# A nanobody interface with an archaeal RelE/ParE toxin

The target is an archaeal toxin of the RelE/ParE family, part of a type II toxin-antitoxin system. Its binding site spans strands around Tyr7 to Phe10 and Lys83 to Ile92, together with neighbouring loops and helices.

Target sequence: MIDKENYVVFVSRELEINFENLKENHDLYKNILKAIETLKKDPTSGIKISKKLWPKEYIKKYKITNLWKYNLFNGWRLVYTIKSDQIKIISIIIEWFNHKSYEKRFKY

Starting nanobody: EVQLVESGGGLVQAGGSLRLSCVASGIDDLSSYMAWYRQPPGNERDWVATIYSYRERYADSVKGRFTVSRDNAKNTLYLQMNSLEPEDTATYYCWDALFEIWGQGTLVTVSS

Predicted starting complex, target first:
Amino acid sequence: MIDKENYVVFVSRELEINFENLKENHDLYKNILKAIETLKKDPTSGIKISKKLWPKEYIKKYKITNLWKYNLFNGWRLVYTIKSDQIKIISIIIEWFNHKSYEKRFKY
Amino acid sequence: EVQLVESGGGLVQAGGSLRLSCVASGIDDLSSYMAWYRQPPGNERDWVATIYSYRERYADSVKGRFTVSRDNAKNTLYLQMNSLEPEDTATYYCWDALFEIWGQGTLVTVSS
């Protein structure tokens, strides 16, 4: 019986490049790195987002079956979905937002 | 629709090599997390190798003999299999984590 490992990846190469470009904005980059390390230990460390609040784009484009948010500093949010295979649990980072952009995407 | 199609399987003698391909269609780019699995005759599907972001992982039974790689321009995942043994006989499947889909598989038979 194989224990599952926890992985964290970005949904696309474009998003991965955007993360690497954050190095000029040191605080956000470091905060996302800490979130990644936490999710590698426990993918359920975020807050599960109710299905009625899921953006339609995420359902259509990424076939999500769950959606989670992880609170970052200064009102930033990181949103991700959890997938699994036989031996891995994978947290897939979809986007991160400041407070205002998050409210606009989720219509809070 | 996103589809995965494996190819490159066949009959090979022990000690030989094969390169499997998995072509993804219906997407712009390969997903960040993709894997190879295999199903030996009469057995369950077993993990073989994973490629994600900047890293590769391998089952202990294939370490040093198999290499997973990708060609993003061709939307293709590869599995290079060297020093093949009869125990490597299986149907090989590729898997995409984001869409949670499997290919149809390609049969590899390794003879003594």
């Amino acid at each position: 019986m194989i224990d599952k490992e926890n992985y964290v990846v970005f949904v696309s190469r474009e998003l991965e490049i955007n993360f690497e470009n954050l190095k000029e904005n040191h605080d956000l980059y470091k905060n996302i790195l800490k979130a990644i390390e936490t999710l590698k230990k426990d993918p359920t460390s975020g807050i599960k987002i109710s299905k009625k609040l899921w953006p339609k784009e995420y359902i259509k484009k990424y076939k999500i079956t769950n959606l989670w948010k992880y609170n970052l500093f200064n009102g930033w949010r990181l949103v991700y979905t959890i997938k699994s295979d036989q031996i891995k649990i994978i947290s897939i980072i979809i986007e991160w937002f400041n407070h205002k952009s998050y409210e606009k995407r989720f219509k809070y | 629709e996103v589809q995965l199609v494996e190819s490159g399987g066949g009959l090979v003698q022990a000690g030989g090599s094969l390169r499997l391909s998995c072509v993804a269609s219906g997407i712009d780019d390969l997903s960040s997390y993709m894997a190879w699995y295999r199903q030996p005759p009469g057995n369950e599907r077993d993990w073989v190798a994973t490629i994600y972001s900047y890293r590769e992982r391998y089952a202990d039974s294939v370490k040093g003999r198999f290499t997973v790689s990708r060609d993003n321009a061709k939307n293709t995942l590869y599995l290079q299999m060297n020093s093949l043994e009869p125990e490597d006989t299986a149907t090989y499947y590729c898997w995409d984590a984001l869409f949670e889909i499997w290919g149809q598989g390609t049969l590899v038979t390794v003879s003594s």

Residues are numbered sequentially along each chain, without an antibody numbering scheme. All structures and binding effects described here are computed predictions, not laboratory measurements. Each variant carries replacements in the binder and is compared with the baseline, the best design so far.

## The binding loops across the strands

Ser32Leu + Glu100Tyr scores below the starting design. Originally, Ser32 in CDR1 touches target Val9 and hydrogen-bonds to the backbone of Phe10, while Glu100 in CDR3 forms a salt bridge with target Lys83. The new side chains lack the serine hydroxyl and the negative charge, and the variant has no reliable predicted pose. Either loss could matter.

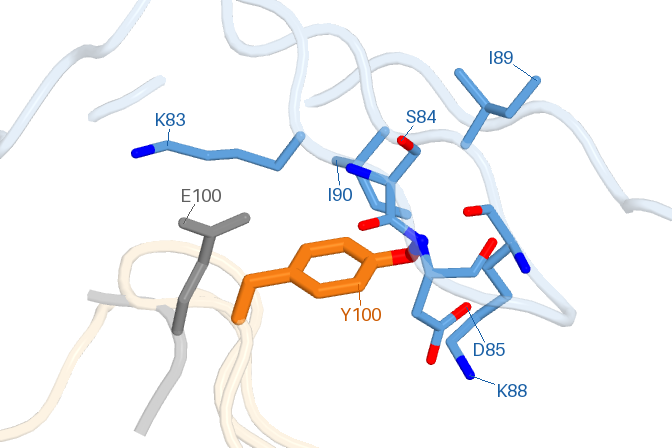
Glu100Tyr near target Lys83, Asp85 and Ile90, with the old side chain gray, the new one orange and target residues blue. Throughout, dashed lines are the polar contacts of just the one model drawn; the text goes by what most predictions agree on, which may be fewer bonds.

Asp29Ile + Leu98Ile scores above the starting design and becomes the baseline. Position 29 makes no steady target contact in either form. Like leucine, Ile98 lies against the target's hydrophobic Val11, Tyr62 and Ile92 and hydrogen-bonds through its backbone to Lys83. The pose shifts: binder Ser32 loses its contacts, while Asp28 and Ser31 reach target Arg13 and Ser31 bonds to Glu16. Which replacement drives this is unresolved.

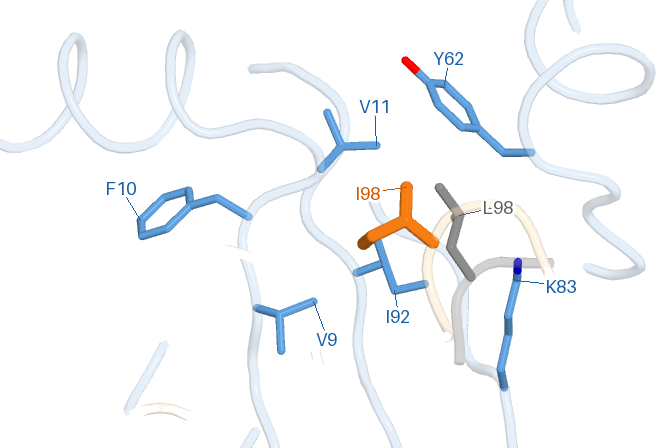
Leu98Ile among target Val11, Tyr62, Lys83 and Ile92.

Arg57Tyr + Glu100Trp scores level with the baseline, which is retained. Position 57 in CDR2 loses its contact with target Glu5. Trp100 gives up the salt bridge but spreads over target Lys83, Ser84, Asp85 and Ile90, and the shifted pose loses the CDR1 contacts with Arg13 and Glu16. The added packing may offset these losses.

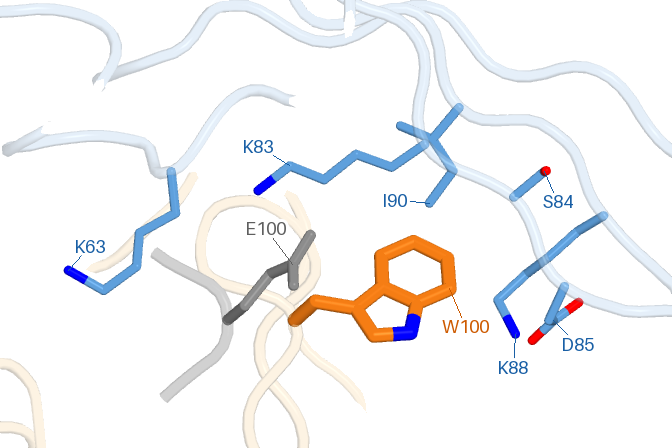
Glu100Trp beside target Lys83, Ser84, Asp85 and Ile90.

Tyr33Ile + Trp95Met falls below the baseline. The binder's Tyr33 had covered target Tyr7, Lys88 and Ile90, with Trp95 also against Lys88. Both replacements remain hydrophobic, yet no dependable pose emerges, suggesting that greasiness alone cannot replace one or both broad rings.

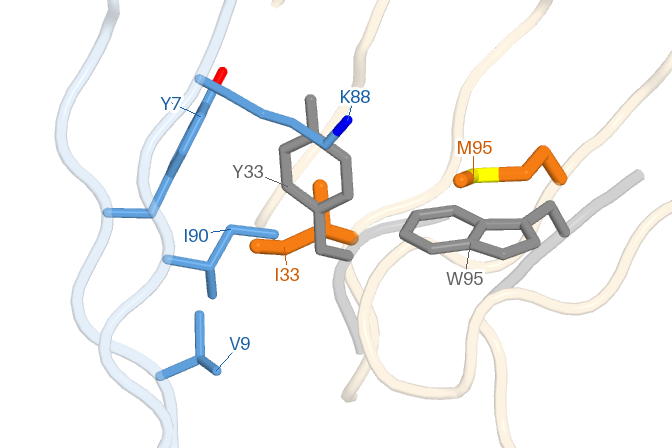
Tyr33Ile + Trp95Met facing target Tyr7, Lys88 and Ile90.

## CDR3 and its partners in CDR1 and CDR2

Phe99Arg + Glu100Gln scores far below the baseline, with no convincing placement on the target. Binder Phe99 had rested on target Lys61 and Tyr62, near Lys63. Introducing a positive charge here while neutralizing the partner of Lys83 plausibly suits this lysine-rich patch poorly.

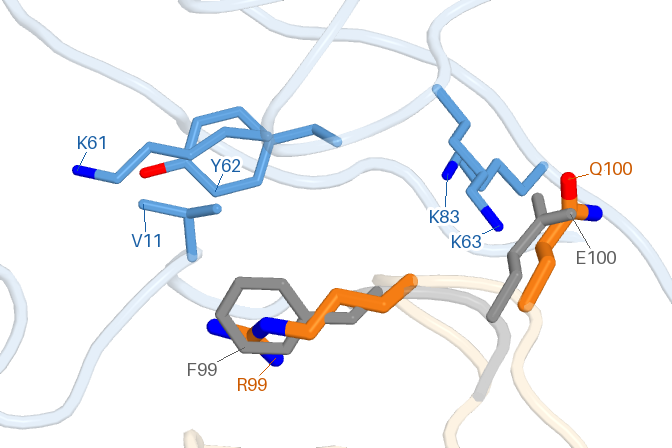
Phe99Arg + Glu100Gln near target Lys61, Tyr62, Lys63 and Lys83.

With Arg57Lys + Ile98Leu, the design scores below the baseline. Lys57 touches target Tyr7 in place of Glu5, and Leu98 keeps the same partners as isoleucine. The pose moves, gaining some contacts but losing others, including binder Asp28 with target Arg13. The local contacts do not explain the decline.

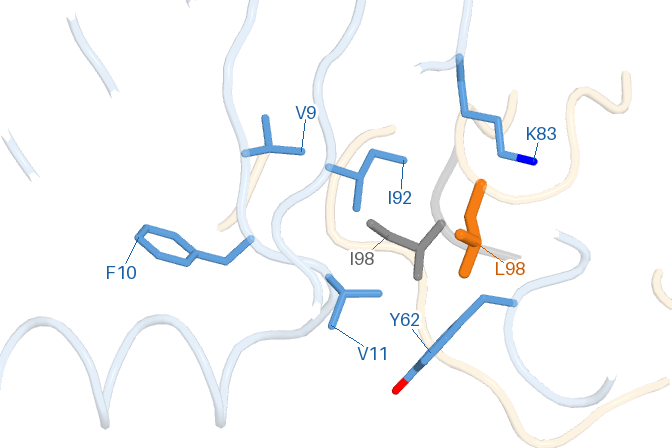
Ile98Leu against target Val11, Tyr62 and Ile92.

Phe99Glu + Glu100Arg lands far below the baseline and yields no trustworthy pose. Glutamate might seem suited to the target's lysines, but it removes the ring that lay on Lys61 and Tyr62. Arginine meanwhile puts a like charge where Glu100 paired with target Lys83.

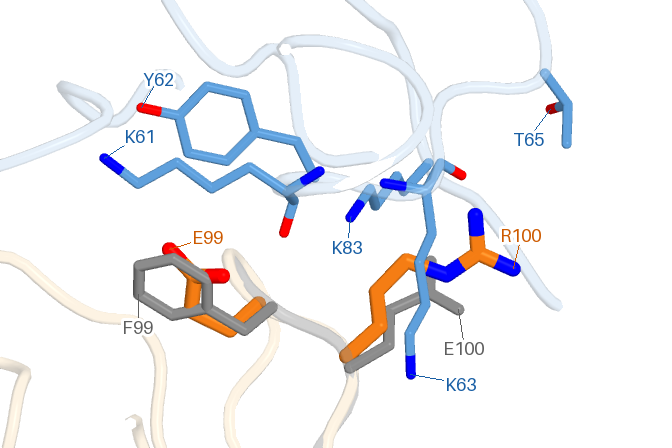
Phe99Glu + Glu100Arg overlaid on the earlier pose, near target Lys61, Tyr62 and Lys83.

Ile98Phe + Phe99Asp also scores far below the baseline, leaving the pose uncertain. Phenylalanine may crowd the space Ile98 filled between target Val11, Tyr62 and Ile92, and the short, charged aspartate offers little surface to Lys61 and Tyr62.

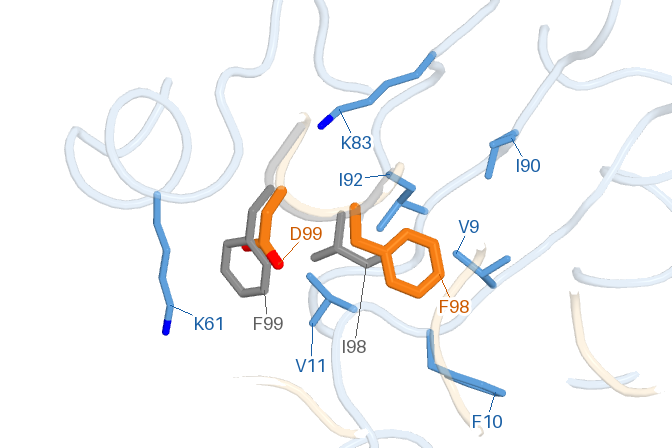
Ile98Phe + Phe99Asp overlaid on the earlier pose, near target Val11, Lys61 and Ile92.

Tyr33Lys + Glu100Ser scores far below the baseline, and the complex is no longer reliably placed. Lysine substitutes a flexible, positive chain for the ring beside target Tyr7, Ile90 and the already positive Lys88. Serine removes the salt bridge to Lys83, so this pair alone cannot separate the two effects.

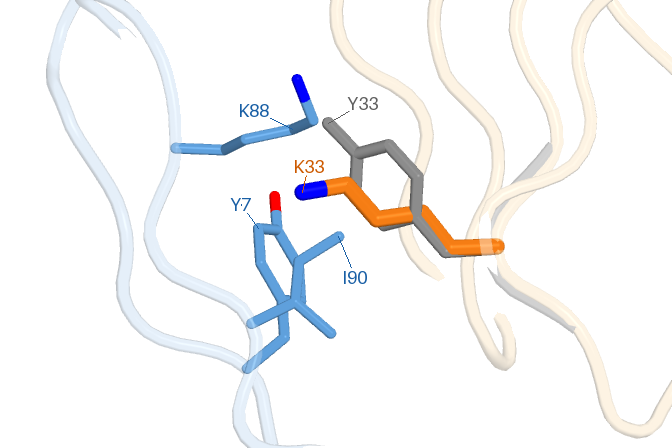
Tyr33Lys overlaid on the earlier pose, beside target Tyr7, Lys88 and Ile90.

Asp28Tyr + Ile98Phe comes in far below the baseline, without a settled pose. The binder loses the acidic side chain that touched target Arg13. This is also a second poor result with Phe98, consistent with limited room beside target Val11 and Ile92, although both involve another replacement.

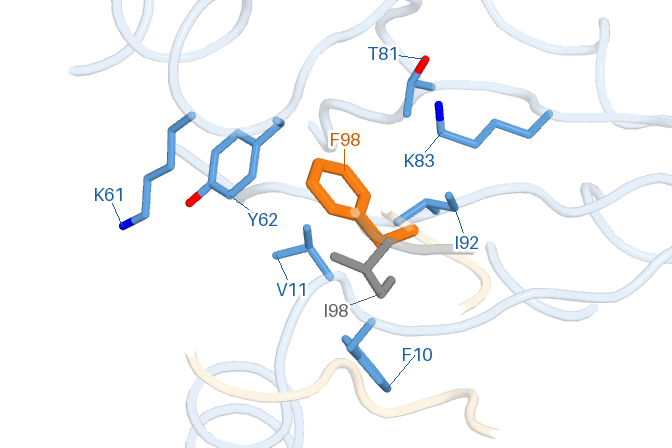
Ile98Phe among target Val11, Tyr62 and Ile92.

For Tyr33Ser + Ala97Val, the score is far below the baseline and no firm pose is found. Serine is probably too small to span target Tyr7, Lys88 and Ile90. Binder Ala97 had bonded to target Lys83 through its backbone, an arrangement that a branched valine might disturb.

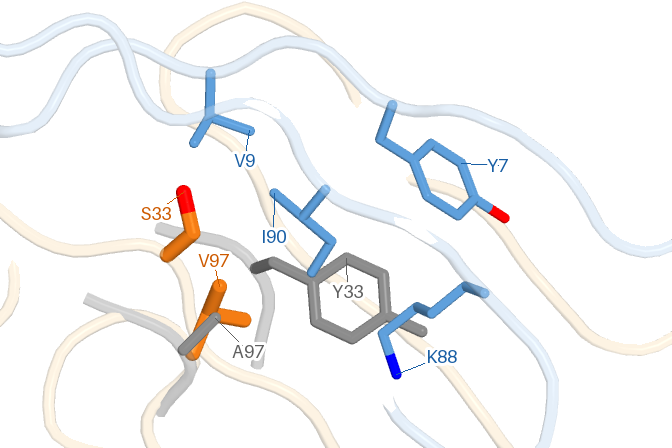
Tyr33Ser + Ala97Val near target Tyr7, Lys88 and Ile90.

## CDR2 and the surrounding contacts

Arg57Leu + Glu100Ser scores above the baseline, and both replacements are carried forward. Leu57 leaves target Glu5 and only grazes Tyr7 and Lys88, while Ser100 trades the Lys83 salt bridge for a hydrogen bond. Elsewhere, binder Leu30 reaches target Arg13 and framework Tyr37 engages Gln86. The salt bridge is thus dispensable in this setting, which points to Lys33 as the likelier problem in Tyr33Lys + Glu100Ser.

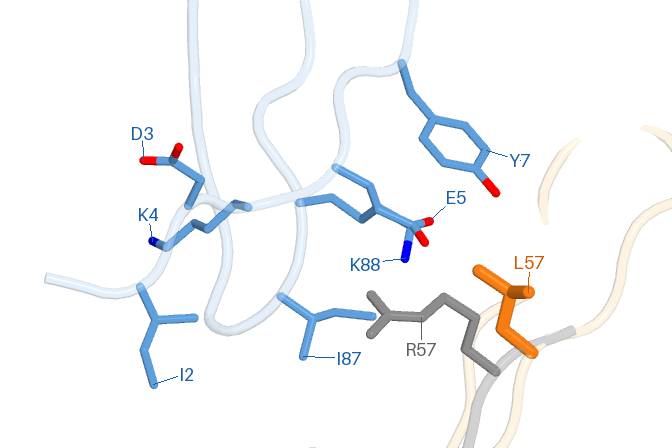
Arg57Leu near target Glu5, Tyr7, Ile87 and Lys88.

Ser31Ala + Tyr52Ser scores far above the baseline and takes its place. Ala31 still touches target Arg13 but loses a hydrogen bond to its backbone. Tyr52 had packed against target Tyr7 and Val9 and bonded to the Val8 backbone, whereas Ser52 merely brushes Tyr7. Binder Tyr54 now takes over the Val8 bond and lies against target Tyr7 and Lys40. Shrinking one residue may have let its neighbour fit better, though Ala31 could also contribute.

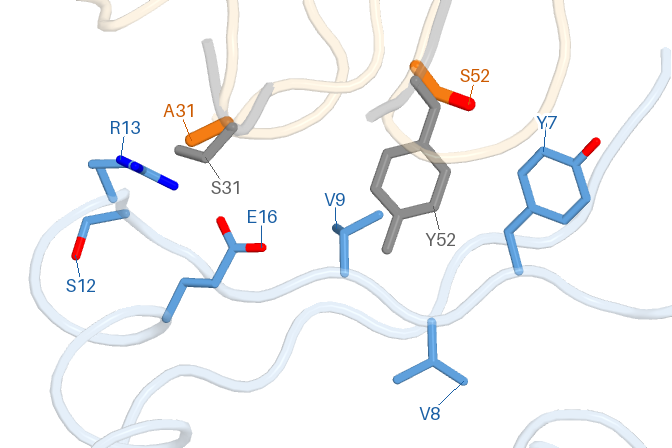
Ser31Ala + Tyr52Ser near target Tyr7, Val8, Val9 and Arg13.

Tyr33Met + Tyr54Met drops far below the new baseline, with no credible pose. Both tyrosines had combined ring packing with a hydrogen bond, Tyr33 to target Asp85 and Tyr54 to the Val8 backbone. Methionine provides neither a flat ring nor a hydroxyl, a likely reason for the decline.

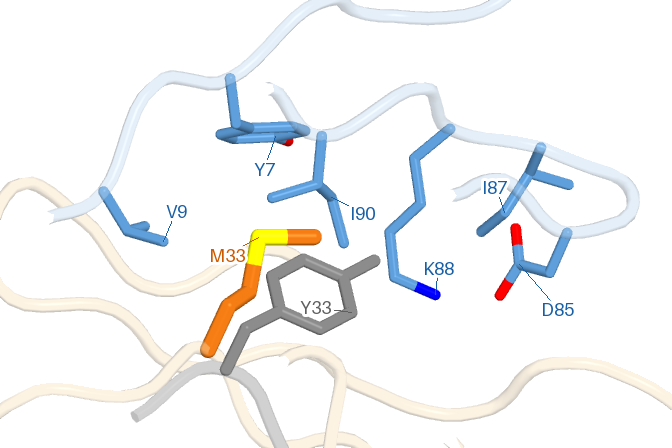
Tyr33Met beside target Tyr7, Asp85, Lys88 and Ile90.

Tyr54Arg + Leu57Arg scores far below the baseline. Arg54 loses the tyrosine's packing and backbone bond and sits close to target Lys40. Arg57 gains a salt bridge with target Glu5, but gives up leucine's contact with Ile87 and approaches Lys88. Two like-charge encounters and the lost packing appear to outweigh the new ion pair.

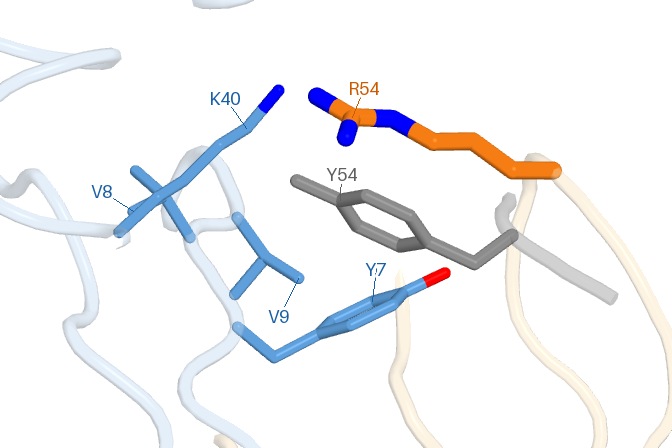
Tyr54Arg near target Tyr7, Val8 and Lys40.

## Packing along the first strand and near Tyr62

Ala31Ser + Ile98Leu, which restores two starting residues, scores far below the baseline and lacks a dependable pose. Ala31 had touched target Arg13, and Ile98 the Val11, Tyr62 and Ile92 cluster. The contacts do not explain so large an effect from such modest changes, but both returns to Leu98 accompany a decline.

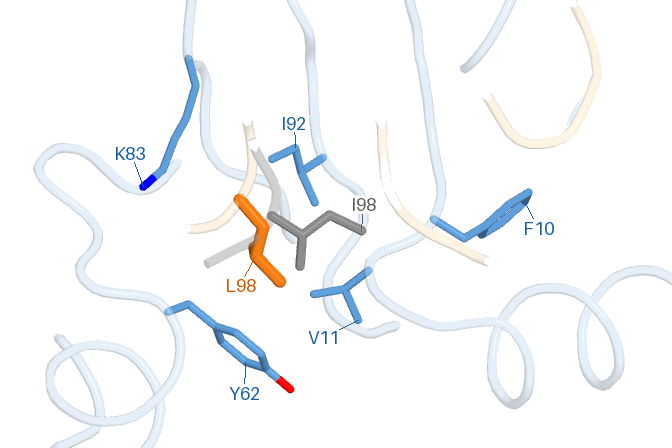
Ile98Leu beside target Val11, Tyr62 and Ile92.

Ser53Pro + Phe99Tyr scores above the baseline and is adopted. Ser53 had no steady contact, whereas Pro53 rests on target Val9 and may stiffen CDR2. Its neighbours Ser52 and Tyr54 gain packing against target Tyr7 and Val8, respectively. Tyr99 preserves the ring contact with target Lys61 and Tyr62. The new contacts cluster around proline, but its contribution is not isolated.

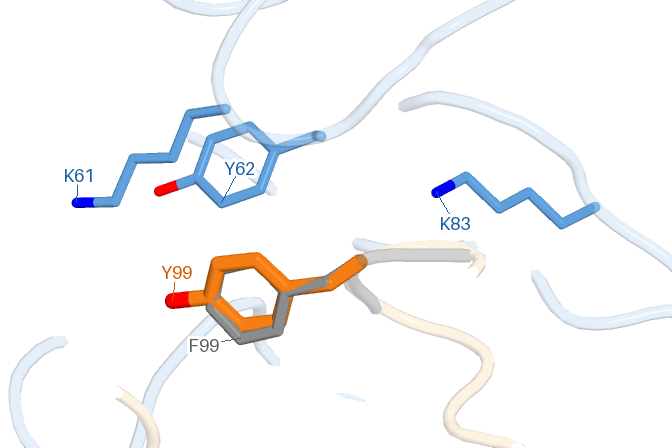
Phe99Tyr against target Lys61 and Tyr62.

Ala35Met + Tyr99Glu ends far below the baseline, its pose unresolved. Binder Ala35 had only skimmed target Asp85, and methionine may be too bulky there. Glutamate again removes the ring from target Lys61 and Tyr62, echoing the earlier charged replacements at position 99.

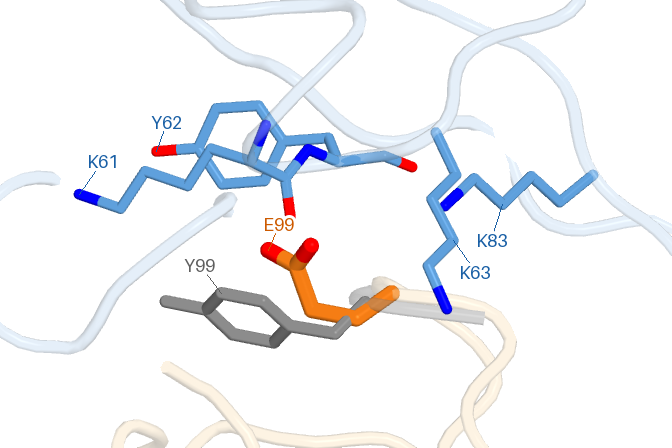
Tyr99Glu overlaid on the earlier pose, near target Lys61, Tyr62 and Lys63.

Tyr54Phe + Arg55Ile scores below the baseline. Phe54, lacking the hydroxyl, loses the bond to target Val8 and the packing around it, making only a faint contact with Glu16. Ile55 touches target Tyr7 but forfeits arginine's hydrogen bond to it and the salt bridge with Glu5. Binder Pro53 also leaves Val9. These polar groups probably help hold CDR2 in position.

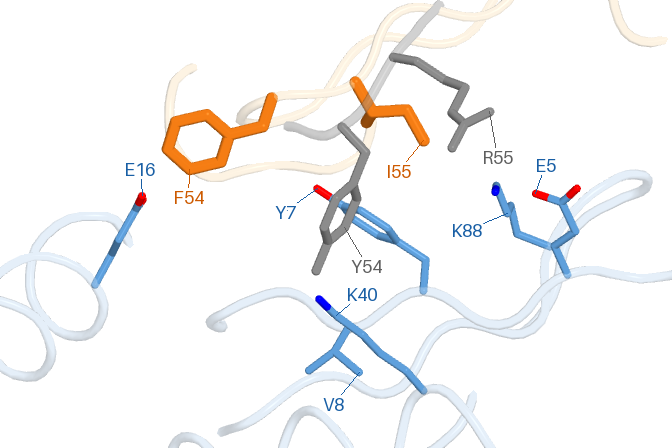
Tyr54Phe + Arg55Ile near target Glu5, Tyr7, Val8 and Glu16.

## The complete interface

The best design carries Asp29Ile + Ser31Ala + Tyr52Ser + Ser53Pro + Leu57Arg's counterpart Arg57Leu + Leu98Ile + Phe99Tyr + Glu100Ser. It scores far above the start, and its interface is predicted with confidence.

Final nanobody: EVQLVESGGGLVQAGGSLRLSCVASGIDILASYMAWYRQPPGNERDWVATISPYRELYADSVKGRFTVSRDNAKNTLYLQMNSLEPEDTATYYCWDAIYSIWGQGTLVTVSS

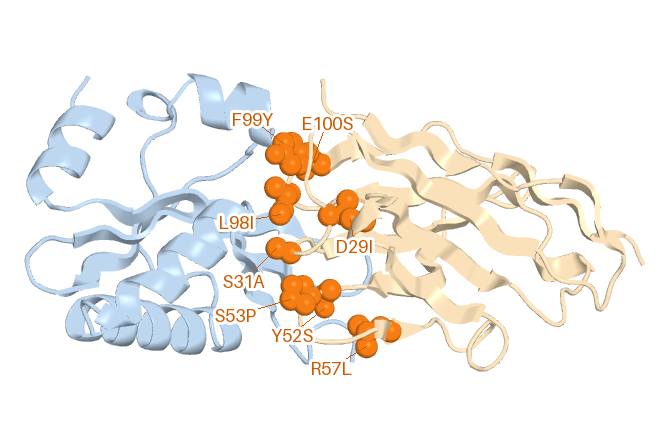
The final complex, with the target pale blue, the binder pale orange and side chains that differ from the start as orange spheres.

Because replacements came in pairs, the preferences at individual positions are inferences. The predictions favor three aromatic anchors on the binder: Tyr33 across target Tyr7, Asp85, Lys88 and Ile90; Tyr54 against Tyr7 and Lys40, bonded to the Val8 backbone; and phenylalanine or tyrosine at 99 against Lys61 and Tyr62. Beside the last, Ile98 suits the hydrophobic patch of target Val11, Tyr62 and Ile92.

Around these anchors, the predictions favor compact binder residues at 31, 52 and 53, leucine at 57 against target Ile87, and Arg55 paired with target Glu5. Serine suffices at 100 to engage target Lys83. The binder's unchanged Tyr37, Arg45, Trp47 and Trp95 hold the target's Asp85 to Ile87 loop, while Asp28 and Leu30 meet Arg13.

The changes to avoid, by these predictions, are stripping the rings from binder positions 33, 54 or 99, putting phenylalanine or leucine at 98, and bringing positive side chains close to the target's lysines.